Designing a minibinder against a bacterial antibiotic biosynthesis monooxygenase

A helical methionine, followed by a proline and a loop of mostly small residues, marked the site studied on this bacterial antibiotic biosynthesis monooxygenase. All structures and binding changes here were computed rather than measured, reflecting how each variant's predicted interface was judged.

Target sequence: MTGKLNAQTGKRGELVEILLRASRVVAQLHGCRAYIVNEDAVDETCVWIFEIWDDKESHDASLKDERVKSLIAEAMPLISGAPGGAELRVVGGHGIN

Starting binder, 90 residues: SKEEYLRRLERRGRRLLREFFREVRRARSFGEARRILEAYMRRFLRLFAENYEVIKRNPRFTSFYVDLFLFLYFPSSGELERVLRELAAQ

A model of the two together, with the target as the first chain:
């Protein structure tokens, strides 16, 4: 799975900090293999999140976790526009063990 | 009262959601549906941000607005996902 978020002008750093806290919470949840937060090199408001989960059910369960929901609530005032994403199937690669 | 204020906020959010679905179902293209989503997402985010301090102190209402955000954010959230997929297939 990949996600894209745009922060309000000047707020990307704060959004990233919250997402990094989210990464530590989801690392404790069943089925999370990777949660990588990336700043877009060109668009100063854009953040990309690359996630790998064992299955869709594990990812869906993470969104019901109260700690995860609390972090989403902290991020929401910082987000501009509609977030985007894609559900992807991992085919292979280096570093995905 | 504070509880009545929060209930009014919930009704405002639900009304915006109903308006969003009414408009997105009438969209003729994926591009139009995306523009509608972006417009309503900005409205939801502003409503939440303006009232965040009050909503934050009331976990039930915090969860409600997070669920609204996730419903619009993830295509796998039911009716929105179905509509967007149907339009993308055209």
């Amino acid at each position: 799975m990949t996600g894209k978020l745009n922060a309000q002008t000047g707020k990307r750093g704060e959004l990233v900090e919250i997402l990094l806290r989210a990464s530590r919470v989801v690392a404790q949840l069943h089925g999370c293999r990777a949660y990588i937060v990336n700043e877009d090199a060109v668009d100063e408001t854009c953040v990309w999140i690359f996630e790998i989960w064992d299955d869709k059910e594990s990812h869906d369960a993470s969104l019901k976790d109260e700690r995860v929901k609390s972090l989403i609530a902290e991020a929401m005032p910082l987000i501009s526009g509609a977030p985007g994403g894609a559900e992807l199937r991992v085919v292979g690669g280096h570093g995905i063990n | 009262s504070k509880e009545e204020y929060l209930r009014r906020l919930e009704r405002r959010g639900r009304r915006l959601l109903r308006e969003f679905f009414r408009e997105v179902r009438r969209a003729r293209s994926f591009g139009e549906a995306r523009r509608i989503l972006e417009a309503y997402m900005r409205r939801f985010l502003r409503l939440f941000a303006e009232n965040y301090e009050v909503i934050k102190r009331n976990p039930r209402f915090t969860s409600f607005y997070v669920d609204l955000f996730l419903f619009l954010y993830f295509p796998s959230s039911g009716e929105l996902e179905r509509v967007l997929r149907e339009l993308a297939a055209q």

From the binder's second helix, Leu45 and Phe48 lay against that methionine, target Met76. The third helix covered target Leu63, Ile72 and Pro83, and its Asp67 formed a salt bridge with target Lys69. All replacements were made in the binder, each on the best version so far, called the working design.

The first design combined M41W, Y52E and L70M. Met41 had touched target Ala82 and Pro83, Tyr52 target Pro77, and Leu70 target Leu63 and Ile72. The set was predicted to weaken binding and was dropped. The binder could not be placed reliably, which left the cause unknown.

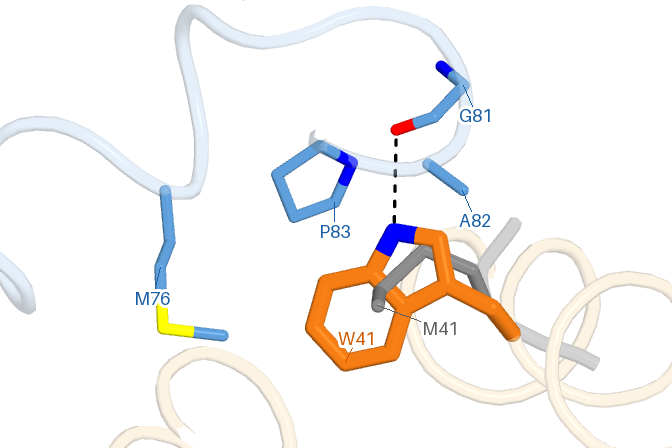
M41W is shown with the old side chain gray, the new one orange, and target Met76, Gly81, Ala82 and Pro83 blue. The close-ups each come from a single predicted structure, whose polar contacts are dashed; only those that persist from model to model count as bonds in the text.

Next came V54I, F74K, P75L and S77T. Of the old residues, only Phe74 in the third helix had steady contacts, with target Met1, His59 and Leu63. The result was a predicted gain, and all four were kept. Lys74 formed a salt bridge with target Asp60, though near the like-charged Lys56, while Thr77 met target Gly85 and made a backbone hydrogen bond with Glu87. Either may have helped, but neither was tested alone.

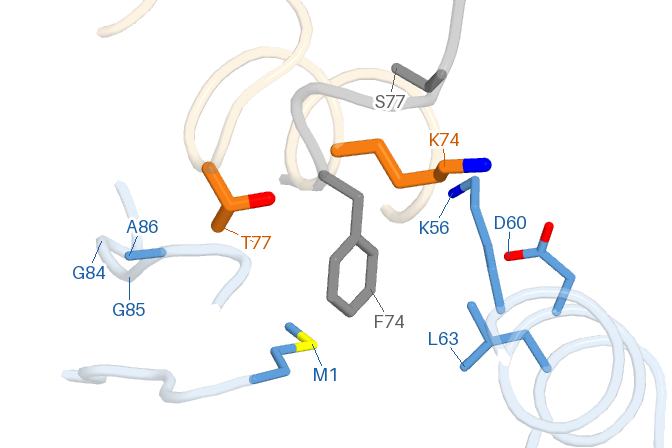
F74K and S77T are shown with target Met1, Lys56, Asp60, Leu63 and Gly85.

F48Y added a hydroxyl to the ring resting on target Ala73, Met76 and Pro77. This was expected to be a stronger binder and became the working design. Tyr48 stayed against Met76 and Pro77 and hydrogen-bonded to the Ala73 backbone. That anchor probably outweighed the loss of a hydrogen bond between binder Tyr73 and target Gly84.

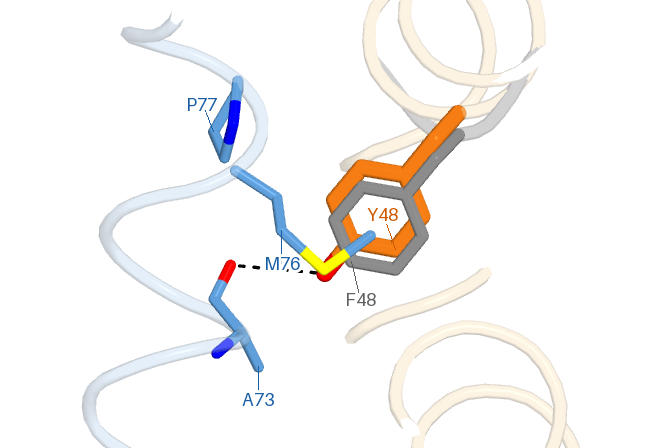
F48Y is shown with target Ala73, Met76 and Pro77.

L17V and L70I changed a first-helix leucine with no steady target contact and a third-helix leucine touching target Leu63 and Ile72. The pair was predicted to strengthen binding and was carried forward. Ile70 kept both partners and also reached target Lys69, so its branching may fit better, although an indirect effect of Val17 remained possible.

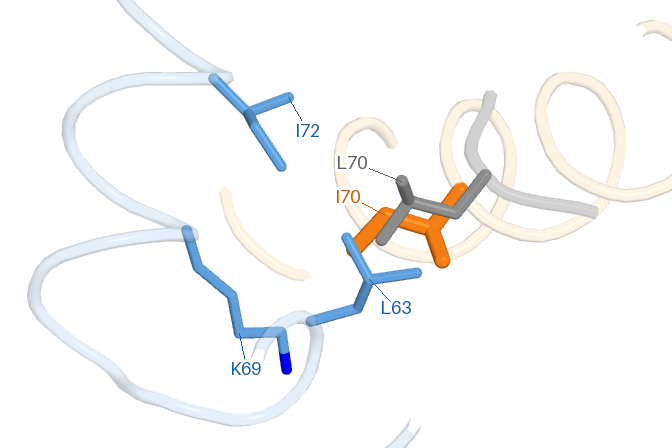
L70I is shown beside target Leu63, Lys69 and Ile72.

K74D reversed the charge of the lysine that paired with target Asp60 and leaned on Leu63. A predicted loss followed, so Lys74 stayed. Asp74 made neither contact and sat near target Glu87, suggesting that an attraction had been traded for a repulsion.

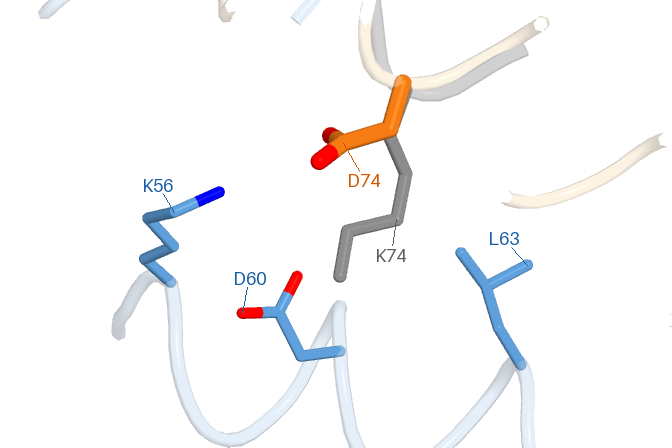
K74D is shown with target Lys56, Asp60 and Leu63.

Another design carried Y48A, F69R, T77I and E79R. Tyr48 had held target Ala73, Met76 and Pro77, and Phe69 target Ile72, Met76 and Pro83. Thr77 had touched target Met1, and Glu79 had paired with target Lys56. The predicted loss was large, and nothing was kept. No dependable arrangement emerged, but taking aromatic rings off Met76 and putting a charge there was a plausible cause.

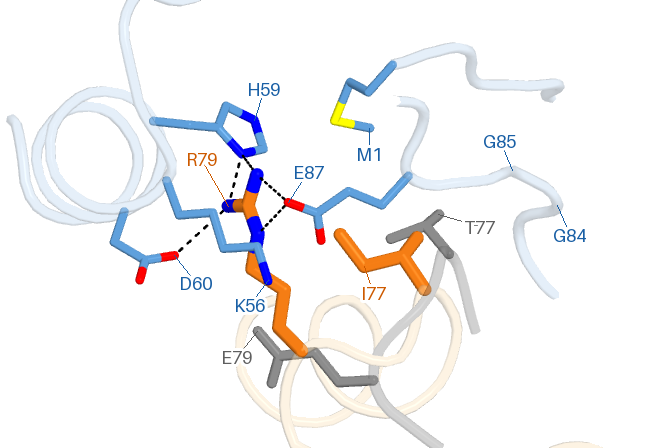
E79R and T77I are shown among target Met1, Lys56, Asp60, Gly85 and Glu87.

E38D, F44I, L45R and Y73F were tried together. On the target, Glu38 had touched Ala82, Phe44 had touched Met76, Leu45 had touched Gly81, and Tyr73 had covered Met1, Leu63 and Pro83. The design was expected to be a weaker binder and was set aside. Arg45 hydrogen-bonded to the backbone of target Met76 and Ile79, but Ile44 lost Met76 and Phe73 lost Leu63. The new bonds apparently did not repay the lost packing.

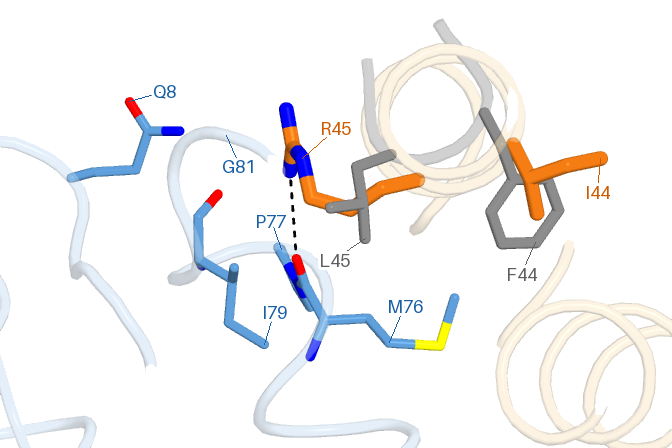
L45R and F44I are shown near target Met76, Pro77, Ile79 and Gly81.

E38H and Y48R replaced the glutamate beside target Ala82 and the tyrosine on target Ala73, Met76 and Pro77. They were predicted to weaken binding greatly and were discarded. The complex was too uncertain to read, though a flexible, charged arginine seemed a poor substitute for a ring on this nonpolar patch.

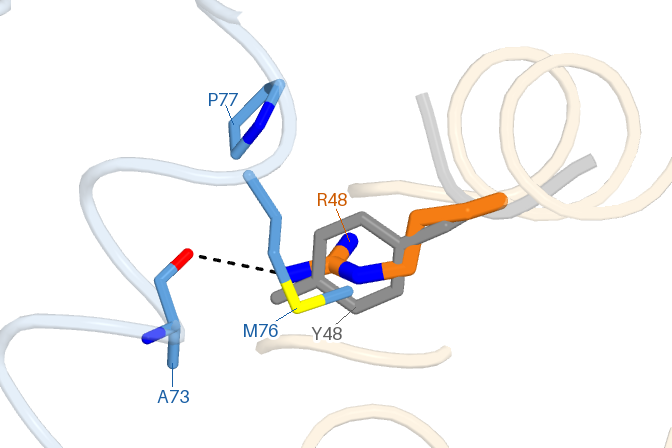
Y48R is shown with target Ala73, Met76 and Pro77.

M41F altered the second-helix residue lying against target Ala82 and Pro83. It brought a predicted gain and joined the working design. Phe41 touched the same residues, while binder Phe69 came off Pro83. A rigid ring may sit against this loop better than a flexible methionine. The earlier tryptophan had come with other replacements, so it set no clear size limit.

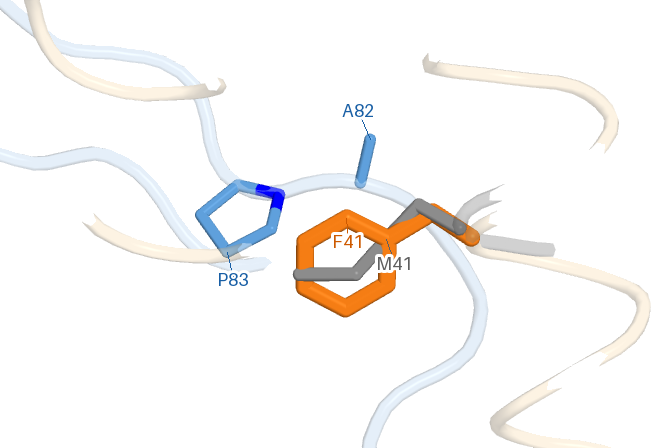
M41F is shown beside target Ala82 and Pro83.

In the design with E38K, Y52H and Y73I, Glu38 had met target Ala82, Tyr52 target Pro77, and Tyr73 target Met1 and Pro83. It was expected to be a much weaker binder and was not adopted. Lys38 and His52 kept their partners, but Ile73 lost Met1, and binder Arg34 and Ser76 lost their hydrogen bonds to the Pro83 backbone. A looser hold on that loop may have been responsible.

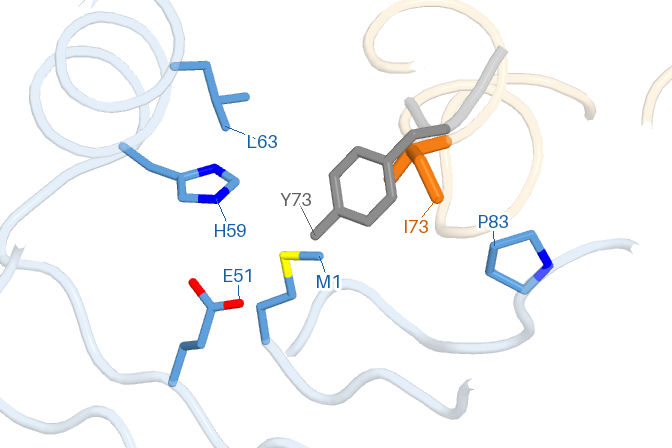
Y73I is shown with target Met1, His59, Leu63 and Pro83.

S63D changed a third-helix serine that by then had no steady partner. Predicted binding was about the same, and the serine stayed. Asp63 formed a salt bridge with target Lys69 but also approached target Glu66, so attraction and repulsion may have cancelled.

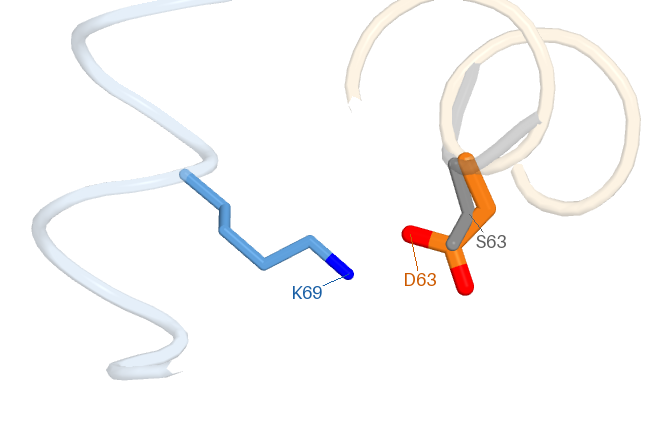
S63D is shown with target Lys69.

Y48M put methionine in place of the second-helix tyrosine that covered target Met76 and Pro77 and bonded to the Ala73 backbone. The design was expected to be a weaker binder, so Tyr48 remained. Met48 found no lasting partner, and binder Ala49 came away from Pro77. Being nonpolar was apparently not enough here without the ring and its hydroxyl.

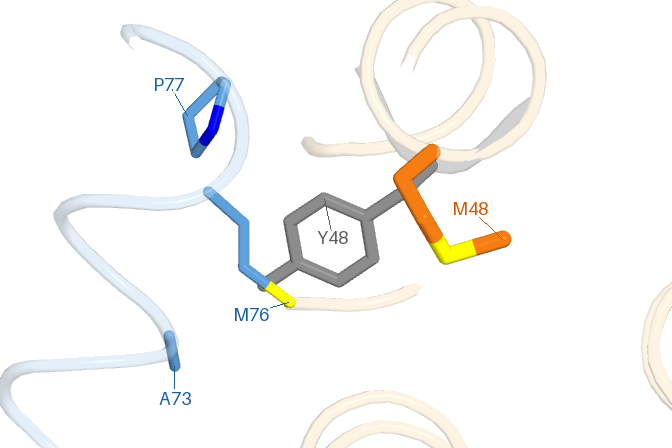
Y48M is shown with target Ala73, Met76 and Pro77.

S63D was then combined with G13A and L16I in the first helix, and none of the old residues had a lasting target contact. Together they were predicted to strengthen binding, and all were retained. Asp63 lay near target Glu66 without a steady salt bridge, so the contacts did not explain the result. Alanine favors helices more than glycine does and may have steadied the binder.

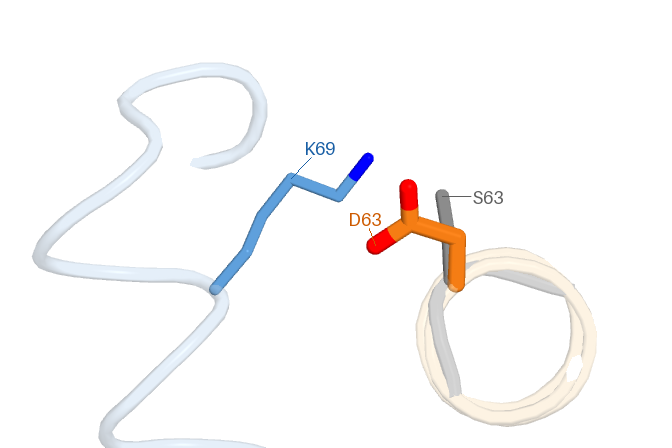
S63D is shown beside target Lys69.

R42L, Y52E and Y65F followed. Arg42 had grazed target Ser80 and Gly81, Tyr52 had rested on target Pro77, and Tyr65 had brushed target Met76. Predicted binding hardly changed, and the working design stood. Glu52 still met Pro77, and Leu42 and Phe65 remained marginal. Binder Tyr48 lost its hydrogen bond while Lys74 gained contact with target Leu63, perhaps in compensation.

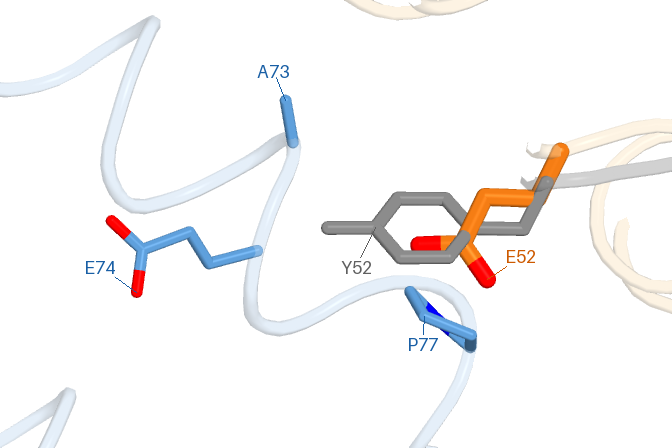
Y52E is shown with target Ala73, Glu74 and Pro77.

Y65F was next paired with V83F in the fourth helix. Tyr65 had only skimmed target Met76, and Val83 had no steady partner. This gave a predicted gain, and both were kept. Neither new ring added a target contact, although binder Lys74 settled against target Leu63. Any benefit was probably indirect, perhaps through packing within the binder.

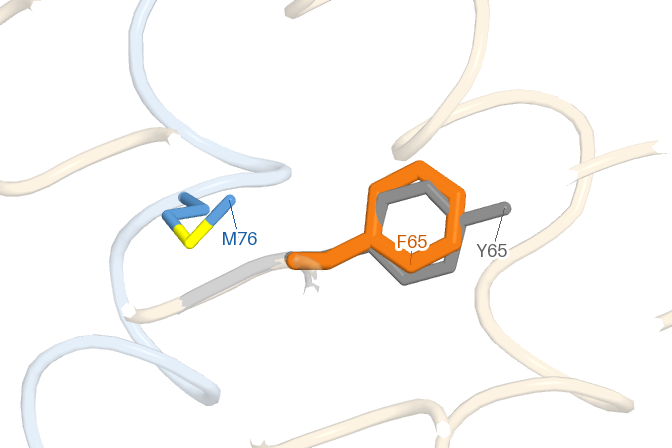
Y65F is shown with target Met76.

Y48L and S76F replaced the tyrosine on target Ala73, Met76 and Pro77 and a serine hydrogen-bonded to the target Pro83 backbone. A large predicted loss ruled the pair out. Leu48 touched only Met76, and Phe76 lay on target Ala82 and Pro83 without the hydrogen bond, while binder Arg34 lost its own bond there. Nonpolar contact seemingly could not replace these anchors.

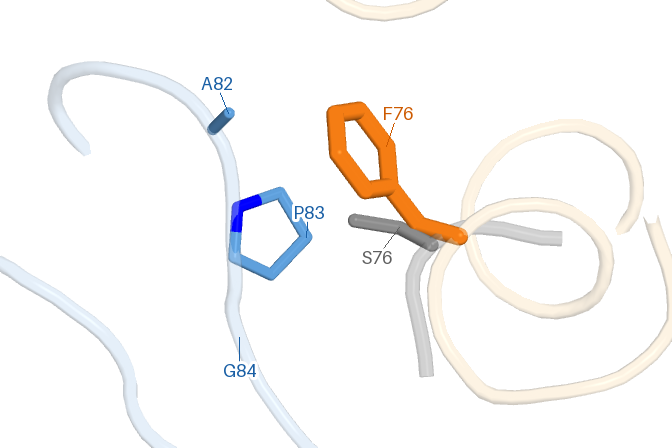
S76F is shown near target Ala82, Pro83 and Gly84.

Y48V, Y52K and T77L changed the same Tyr48, the Tyr52 on target Pro77, and the Thr77 that touched target Met1, Pro83 and Gly85. The set was predicted to weaken binding sharply and was dropped. Lys52 kept Pro77, and Leu77 kept Met1 and backbone pairing, but Val48 reached only Met76. Binder Phe44 and Ala49 also lost their contacts, suggesting that the second helix had loosened.

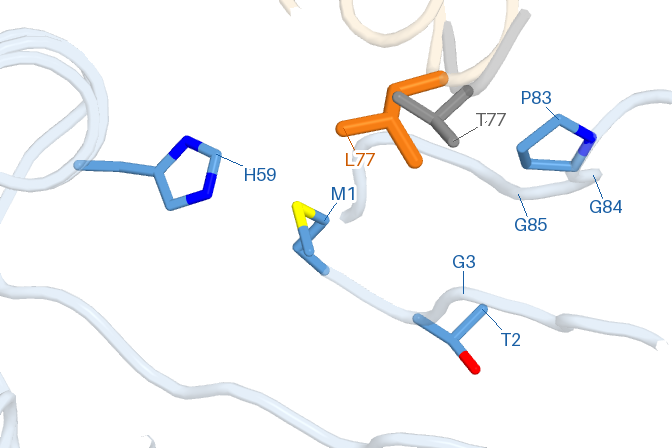
T77L is shown among target Met1, His59, Pro83, Gly84 and Gly85.

L45A, Y48F and I70W replaced the leucine on target Gly81, the tyrosine bonded to target Ala73, and the isoleucine on target Leu63 and Ile72. This was expected to be a far weaker binder and was not kept. Ala45 fell out of contact, Phe48 kept its packing without the hydrogen bond, and Trp70 added a bond to the Leu63 backbone. The second-helix losses or the tryptophan's bulk could each have contributed.

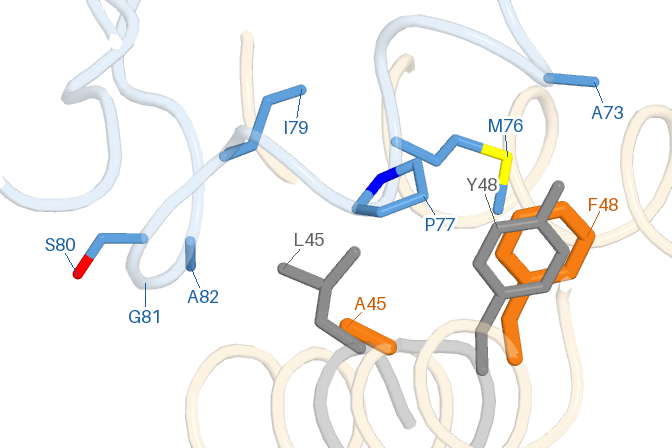
Y48F and L45A are shown with target Ala73, Met76, Pro77, Ile79 and Gly81.

The best design overall was the one completed by Y65F and V83F, and it was predicted to bind far more strongly than the start, with a confidently modelled interface. It also carried G13A, L16I, L17V, M41F, F48Y, V54I, S63D, L70I, F74K, P75L and S77T.

Final sequence: SKEEYLRRLERRARRIVREFFREVRRARSFGEARRILEAYFRRFLRLYAENYEIIKRNPRFTDFFVDLFIFLYKLSTGELERFLRELAAQ

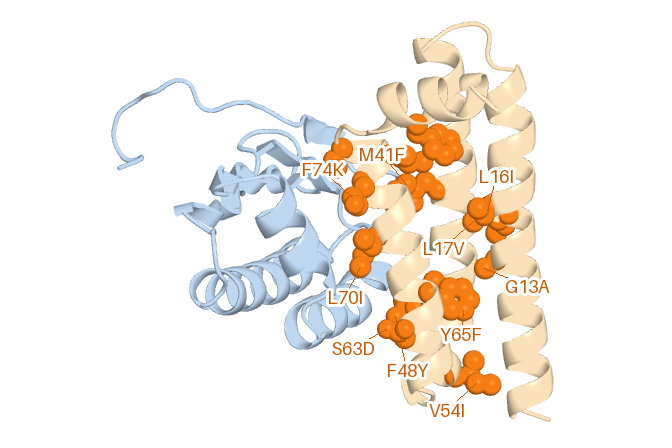
The final complex is shown with the target pale blue, the binder pale orange and the side chains that differ from the start as orange spheres.

The predictions favored a nonpolar center edged with hydrogen bonds to the target's backbone. Single replacements supported tyrosine at binder position 48, covering target Met76 and Pro77 while bonding to Ala73, phenylalanine at 41 against target Ala82 and Pro83, and lysine over aspartate at 74 near target Asp60. Combined replacements suggested, less firmly, keeping binder Phe44, Leu45, Phe69, Ile70 and Tyr73 for packing, the small polar Ser76 and Thr77 along the target's loop and strand, and Glu79 opposite target Lys56. The predictions argued against losing the ring or hydroxyl at 48, placing an acid at 74, bringing charges onto target Met76, and giving up hydrogen bonds to target Pro83.